User: Which surface of the target, UPF0225 protein IV500_16415 from Actinomycetes, does this antibody Fv cover?

Target: MGRIVWTGAGRPLRPESGSGHGRWFQRCGRQAGEAPAPAGDHWIRAPIKSRSDSGEKTPRVAYPDKDARCPCLSGETYGACCGRYLESDAAPPTAESLMRSRFTAFAVGDAAYLLLSWHGGSRPDSFELDQTLRWYRLDILSTTAGGPLDTEGAVEFRAYFKHDDGAGSQRERSRFVRTGGRWFYLDGVVDS

Starting binder: VH: EVQLVESGGGLVQPGGSLRLSCAASGFTFSNNWMSWVRQAPGKGLEWVANINQNGDKIYYLDSLKGRFTISRDNAKNSLYLQMNSLRAEDTAVYYCARGDEEGLLGLDPWGQGTLVTVSS VL: DIQMTQSPSSLSASVGDRVTITCRASQGINMDLAWYQQKPGKAPKLLLYAADILQSGVPSRFSGSGSGTDFTLTISSLQPEDFATYYCQQDYSFPWTFGQGTKVEIK

Co-folded model of the target and the binder:
């Protein structure tokens, strides 16, 4: 069954939701509201292999030119914005900057960055990007906390995508936690 | 209804100055990037400058840097273009145009434009 | 700077015709392209952005396609109100640049 989700494969049409929970964090992970992972969760950028341990090739990510417009639509160039986080060890300083970097990862197909920036306590066991979706626009609607000195934050946004069968969008309120000096995506509630 | 209305155009001698204004209404002006685009008579469109929501990110066509200054006053819902050291090739209709809230994914709407004529 | 070259410069067509306008970028711009319509004495109007995303309120007879360097605007069945000049514009990197325009005239 296809679903339109931030972190999983899906079809462009948004299925009817029952309770307002986002399907993507419920697919193969822990329930929403689970306690943050224990202290000691550390994000270390792992090398991207050209082949998985199962023998499958991992697609190469085609990053934008450093001088191109950042896909997150911050108004900065990719190199001065999300490229710092996707292509190096720099840590996003706020929940919003992490959220923008994750959107850019969806747009460029960087599944490794999405898993790396996912809180270990809520990270799904498996995760595949839907290569038939083109994420082309992000609107940040509001933020709650998530500043440089905070340990928790939330970002409400609308992400827009194009599929072979048409275009759509997903509105979500995502939660973030900072552990060991780095922000991680925890979970989110999809709203229509 | 979203509206953008330019003013301040007119006839000016080479070397002169003009200040264009764009009055915005029907939307929360401070949420959007704004642009100036010009069109010489009988010619195509040429991008002039962009300014973000707070005015802290500004981009110009390189040939216009130092002569043109884009600014905004969010309290007055107004966009401005200060044009100094004007030349004959600056003769054009000048449009203000609205970008989207997070970036510049196309410009919508555009104002009706104000004509600037630089001639002796 | 990224040059945008439109083809043709002008065309004549009848109501009901399928019209195709092309736009070529001098380097790859992914899908960072917009299309505008301009009628004489009027401001441009946004038709499409992100290469193939239709702006709200624009009739579905307008569509866009392409990626990289080669892009197409298609009007599936030309209407009397579609006689205008059409411009493409890249927003991949500054400075933003427009194509030189394509004038669509009544036959």
């Amino acid at each position: 069954m296809g679903r339109i989700v931030w972190t999983g494969a899906g079809r462009p049409l948004r299925p009817e939701s029952g309770s307002g929970h986002g399907r993507w964090f419920q697919r193969c992970g822990r329930q929403a509201g689970e306690a943050p992972a224990p202290a000691g969760d550390h994000w270390i950028r792992a090398p991207i292999k050209s082949r998985s341990d199962s023998g499958e090739k991992t697609p190469r990510v085609a990053y934008p030119d450093k001088d191109a417009r950042c896909p997150c639509l911050s108004g900065e160039t990719y190199g001065a914005c999300c490229g710092r986080y996707l292509e190096s060890d720099a840590a996003p300083p706020t929940a919003e900057s992490l959220m923008r970097s994750r959107f850019t990862a969806f747009a460029v197909g960087d599944a490794a960055y999405l898993l790396l920036s996912w809180h270990g306590g809520s990270r799904p066991d498996s995760f595949e990007l839907d290569q038939t979706l083109r994420w082309y626009r992000l609107d940040i609607l509001s933020t709650t906390a998530g500043g440089p000195l905070d340990t928790e934050g939330a970002v409400e946004f609308r992400a827009y995508f194009k599929h072979d069968d048409g275009a759509g969008s997903q509105r979500e309120r995502s939660r973030f936690v900072r552990t060991g000096g780095r922000w991680f995506y925890l979970d989110g509630v999809v709203d229509s | 209804e979203v509206q953008l209305v330019e003013s301040g155009g007119g006839l000016v001698q080479p070397g002169g100055s003009l200040r264009l204004s764009c009055a915005a209404s029907g939307f929360t002006f401070s949420n959007n990037w704004m642009s100036w685009v010009r069109q010489a008579p009988g010619k195509g469109l040429e991008w002039v400058a962009n300014i973000n929501q707070n005015g802290d990110k500004i981009y110009y066509l390189d040939s216009l840097k130092g002569r043109f200054t884009i600014s905004r006053d969010n309290a007055k819902n107004s966009l401005y273009l200060q044009m100094n050291s004007l030349r004959a090739e600056d003769t054009a209709v000048y449009y203000c145009a609205r970008g989207d809230e997070e970036g510049l994914l196309g410009l919508d709407p555009w104002g009706q434009g104000t004509l600037v004529t630089v001639s002796s | 700077d990224i040059q945008m070259t439109q083809s043709p410069s002008s065309l004549s067509a009848s109501v009901g015709d399928r019209v195709t306008i092309t736009c070529r970028a001098s380097q790859g711009i992914n899908m960072d392209l917009a299309w505008y319509q301009q009628k004489p004495g009027k401001a441009p109007k946004l038709l499409l952005y992100a290469a193939d995303i239709l702006q709200s309120g624009v009739p579905s007879r307008f569509s866009g396609s392409g990626s990289g360097t080669d892009f197409t605007l298609t009007i599936s069945s030309l209407q009397p109100e579609d006689f205008a000049t059409y411009y493409c514009q890249q927003d991949y990197s500054f400075p933003w640049t427009f194509g030189q325009g394509t004038k669509v005239e009544i036959k």

Reply: It covers a loop region from D65 to E76 and strands carrying R134 to D139 and K162. Numbering is sequential along each chain. Every structure and outcome here is computed, not measured.

User: What do heavy-chain L105->Q and light-chain Y92->M do to the starting binder?

Reply: They bring a large predicted loss. L105, in CDR-H3, packs against target L73 and R137. Y92, in CDR-L3, touches A68 and hydrogen bonds to D65 and, backbone to backbone, R69. The mutant cannot be placed reliably, and either mutation could be responsible.

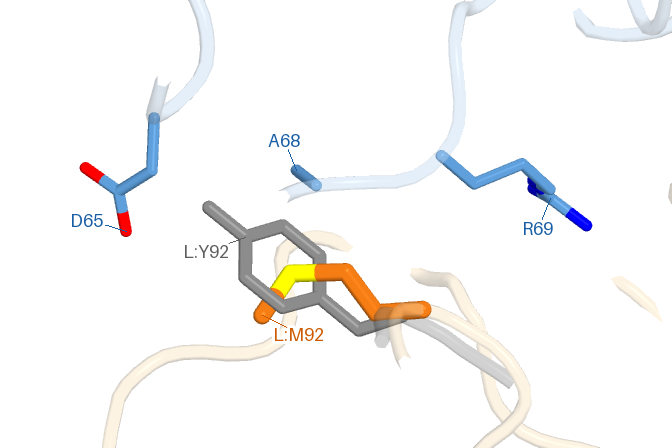
Light-chain Y92->M overlaid on the earlier pose near D65, A68 and R69, with the old side chain gray, the new orange and target residues blue. Throughout, dashed lines are the polar contacts of just the one model drawn; the description keeps to bonds found in a majority of the models.

User: And heavy-chain D100->Y with light-chain M31->F?

Reply: This pair is predicted to improve binding and becomes the running best. Y100 gives up a salt bridge with target R137, but packs on L73 and removes a negative charge near D139. F31, in CDR-L1, keeps the R134 contact and adds Y136, while light-chain D52 loses a backbone hydrogen bond to K162. Either ring may explain the gain.

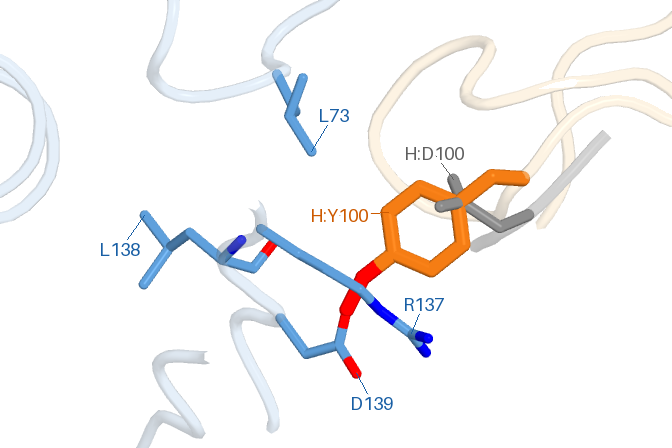
Heavy-chain D100->Y beside target L73, R137 and D139.

User: What about heavy-chain Y59->H with light-chain A50->W and I53->W?

Reply: They are predicted to be very damaging, leaving no dependable pose. Y59 only grazes the target loop. In CDR-L2, A50 and I53 lie against target Y136, with A50's backbone bonding to R134 and I53 touching K162. Two tryptophans may overcrowd that patch.

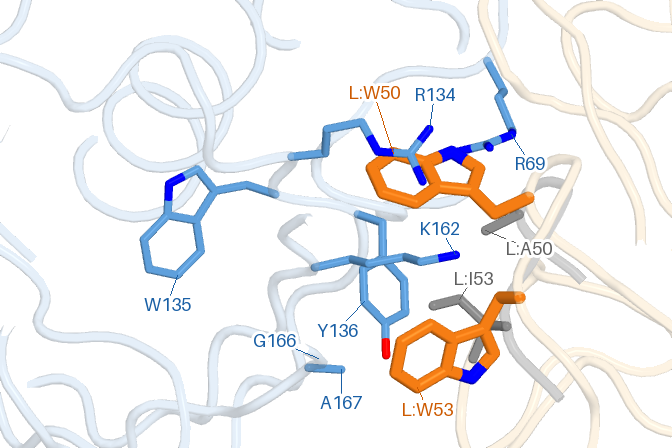
Light-chain I53->W and A50->W near target R134, Y136 and K162.

User: How does light-chain Y92->N fare alone?

Reply: It is predicted to impair binding severely, and no trustworthy pose emerges. Tyrosine packs on target D65 and A68 and hydrogen bonds to both the side chain and backbone of D65. Asparagine is polar too, but probably lacks the reach.

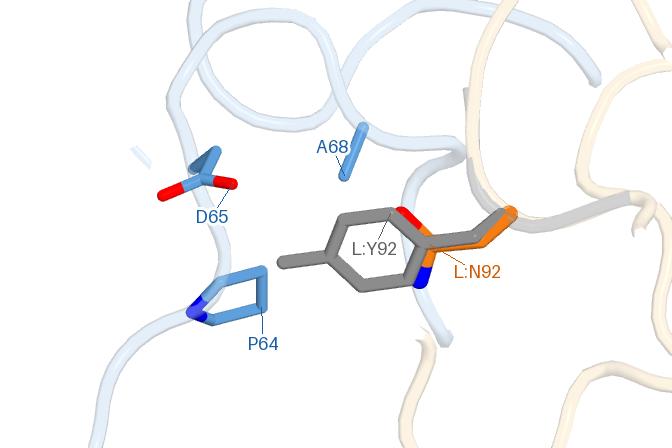
Light-chain Y92->N overlaid on the earlier pose near target P64, D65 and A68.

User: Suppose heavy-chain L105->W joins light-chain F31->L and Y92->I?

Reply: A steep loss is predicted, with the pose unresolved. The replaced residues touch target L73, the R134 and Y136 pair, and D65, respectively. Losing Y92 may suffice, though the others could contribute.

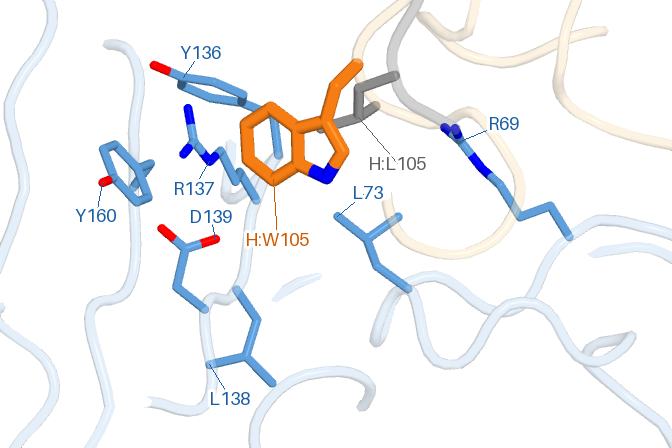
Heavy-chain L105->W overlaid on the earlier pose near target L73 and R137.

User: What happens with light-chain F31->W?

Reply: It is predicted to be tolerated, with no clear change, so F31 stays. Tryptophan keeps target R134 but loses Y136, suggesting that this second contact is dispensable.

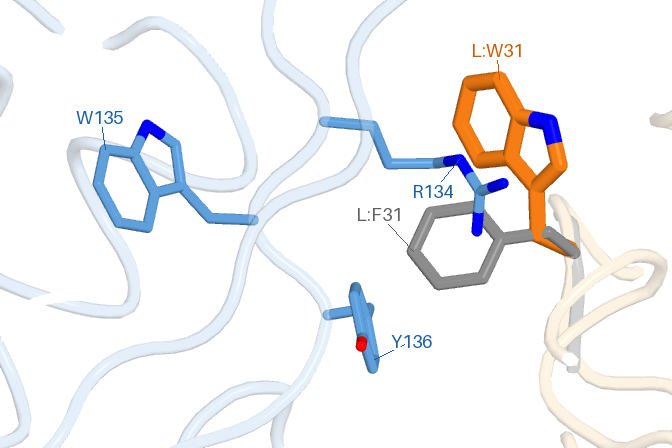
Light-chain F31->W beside target R134, W135 and Y136.

User: And heavy-chain E102->Y with light-chain Y92->V?

Reply: Together they are predicted to diminish binding. Y102 still touches target D139 but forfeits glutamate's salt bridge with target R100. V92 retains A68 and the R69 backbone bond but loses D65. Light-chain Y49 and A50 also slip off Y136, so several losses may add up.

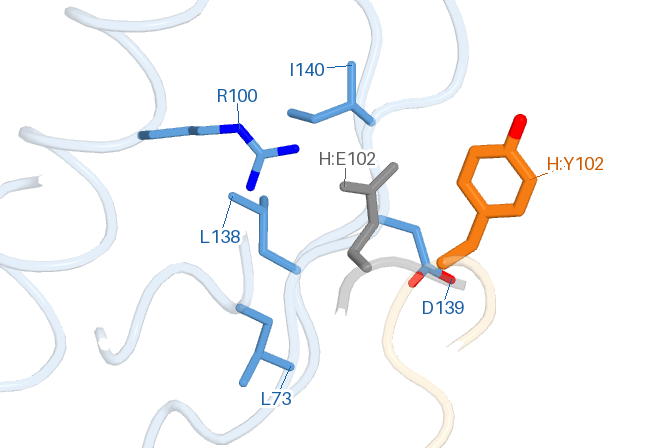
Heavy-chain E102->Y near target R100, D139 and I140.

User: What about heavy-chain Y100->W with light-chain I53->V?

Reply: The prediction is a major loss, without a credible pose. Y100 rests on target L73, and I53 on Y136 and K162. One side chain grows while the other shrinks, and their effects cannot be separated.

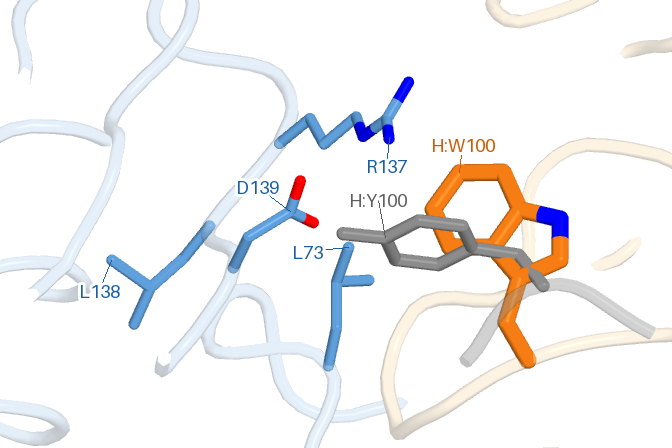
Heavy-chain Y100->W overlaid on the earlier pose near target L73, R137 and D139.

User: How do heavy-chain K57->H and L105->E fare?

Reply: They are predicted to be highly damaging. Position 57, in CDR-H2, still touches target E76, while 105 trades L73 for R137 without forming a salt bridge. Placing a carboxylate beside a hydrophobic patch may be costly, as may removing a positive charge near E76.

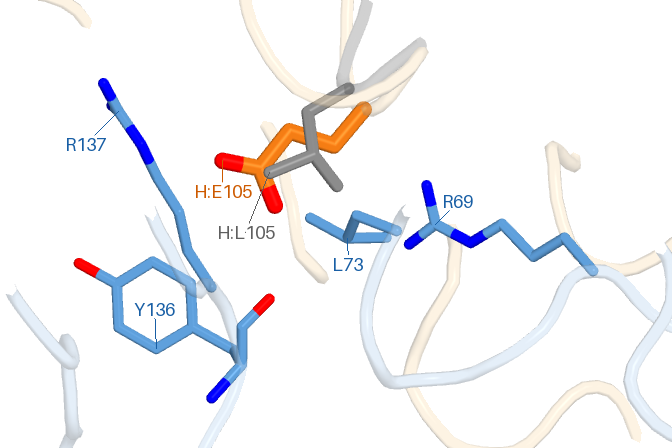
Heavy-chain L105->E near target L73 and R137.

User: What does heavy-chain E102->W do?

Reply: It is predicted to boost binding, giving a new running best. The pose shifts, and position 102 leaves target R100 and D139 for A68, R69, G75 and T77. Heavy-chain K57 gains G75, and E101 and L104 take over L73 from L105, while light-chain Y49 and A50 lose Y136. The broad indole's packing on the loop apparently outweighs the lost salt bridge.

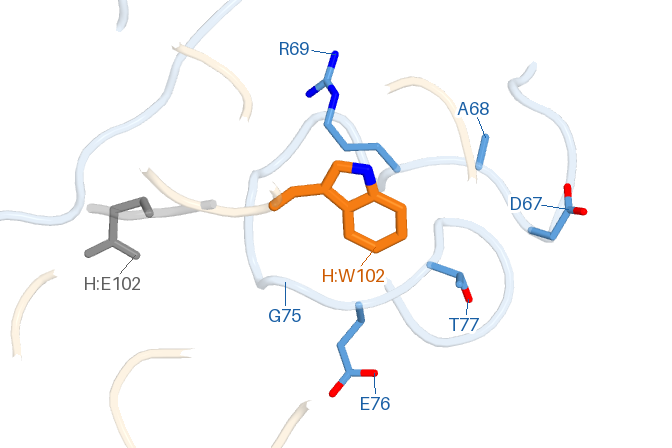
Heavy-chain E102->W, with the old binder overlaid on the new pose, near target A68, R69, G75 and T77.

User: And heavy-chain L104->I with light-chain Y92->W?

Reply: These are predicted to impair binding sharply. I104 keeps target L73 and swaps R137 for R69. W92 holds only A68, losing the hydrogen bonds to D65 and R69, and heavy-chain W102 releases A68 and T77. Light-chain gains at Y136 and K162 seem unable to offset the loosened loop.

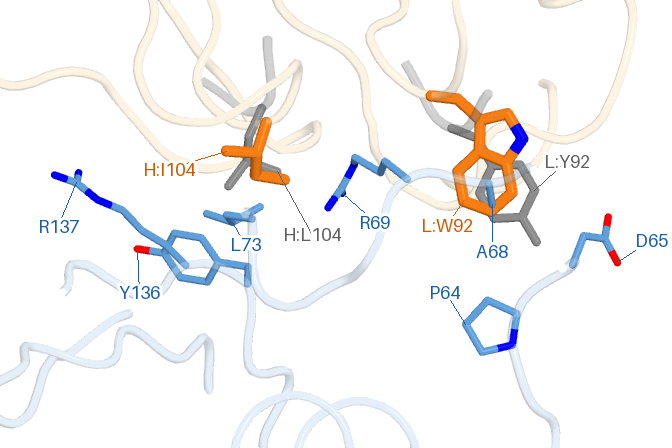
Light-chain Y92->W and heavy-chain L104->I near target D65, A68, R69 and L73.

User: What about heavy-chain E101->T with light-chain Y49->F and D91->Y?

Reply: The trio is predicted to be advantageous and becomes the running best. Position 101 still packs on target L73, while framework position 49 and CDR-L3 position 91 only brush Y136 and R69, before and after. These contacts do not explain the gain, though shedding two carboxylates may reduce the cost of displacing water.

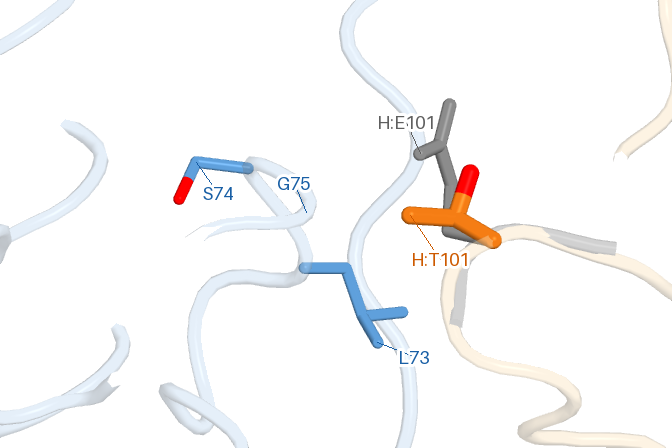
Heavy-chain E101->T beside target L73, S74 and G75.

User: How about heavy-chain W33->T and T101->K with light-chain I53->Y?

Reply: A large loss is predicted. K101 keeps target L73 and adds a salt bridge with D139 and a hydrogen bond to L138's backbone. Y53 keeps Y136 but exchanges K162 for A167. In CDR-H1, T33 loses tryptophan's contact with G75, and heavy-chain W102 leaves E76. Weaker loop packing may outweigh the new polar bonds.

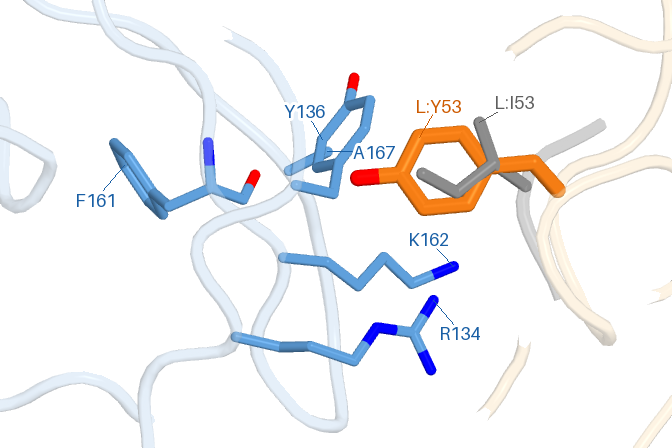
Light-chain I53->Y near target Y136, K162 and A167.

User: And heavy-chain Y100->W, L104->S and L105->R?

Reply: They are predicted to be tolerated, leaving the running best unchanged. W100 loses the hydrogen bond Y100 now makes with target D139, S104 keeps only L73, and R105 touches R137 despite their like charges. Heavy-chain K57 and T101 lose loop contacts, while light-chain Y91 gains R69. The contacts do not explain this tolerance. It hints that I53->V drove the earlier loss with W100, although the pose has since shifted.

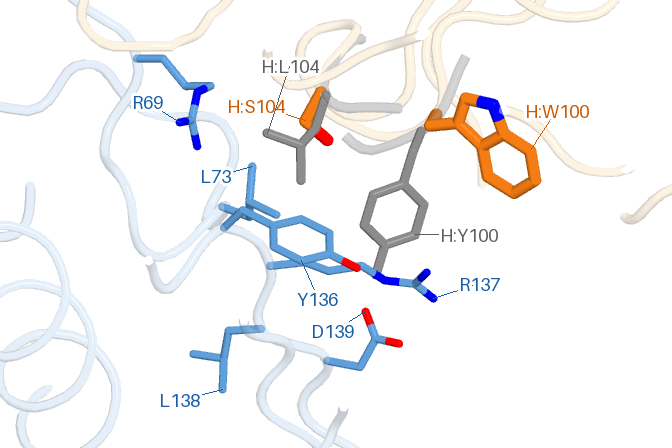
Heavy-chain L104->S and Y100->W near target L73, R137 and D139.

User: What does light-chain D32->K do?

Reply: It is predicted to diminish binding drastically, and no reliable pose remains. D32, in CDR-L1, forms a salt bridge with target R69, and lysine presumably turns that attraction into repulsion.

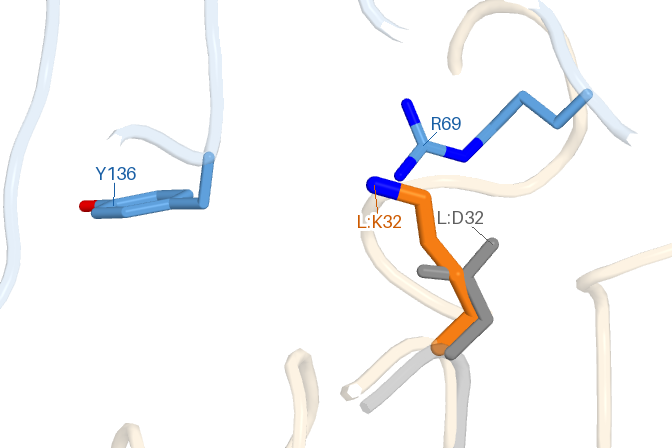
Light-chain D32->K overlaid on the earlier pose near target R69 and Y136.

User: Which design is best overall?

Reply: The one carrying heavy-chain D100->Y, E101->T and E102->W with light-chain M31->F, Y49->F and D91->Y. It is predicted to bind far better than the start, with a confidently modelled interface.

Its sequence: VH: EVQLVESGGGLVQPGGSLRLSCAASGFTFSNNWMSWVRQAPGKGLEWVANINQNGDKIYYLDSLKGRFTISRDNAKNSLYLQMNSLRAEDTAVYYCARGYTWGLLGLDPWGQGTLVTVSS VL: DIQMTQSPSSLSASVGDRVTITCRASQGINFDLAWYQQKPGKAPKLLLFAADILQSGVPSRFSGSGSGTDFTLTISSLQPEDFATYYCQQYYSFPWTFGQGTKVEIK

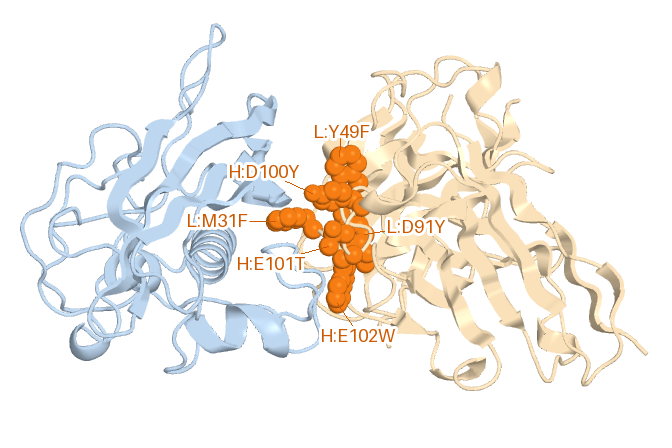
The whole final complex, with the target pale blue, the binder pale orange and changed side chains as orange spheres.

User: What does this target want from a binder?

Reply: The predictions chiefly favor a close hold on its loop: tryptophan at heavy-chain 102 across A68, R69 and G75 to T77, tyrosine at light-chain 92 bonding to D65, and an acid at light-chain 32 facing R69. On the strands, they favor an aromatic at light-chain 31 against R134, with A50 and I53 retained beside it. Support for these, and for heavy-chain W33 on G75 and uncharged residues at 100 and 101, comes largely from combined mutations. Heavy-chain 104 and 105 appear more forgiving in the shifted pose.

The predictions disfavor replacing light-chain Y92, putting a positive charge at light-chain 32, and trading loop packing for an extra salt bridge.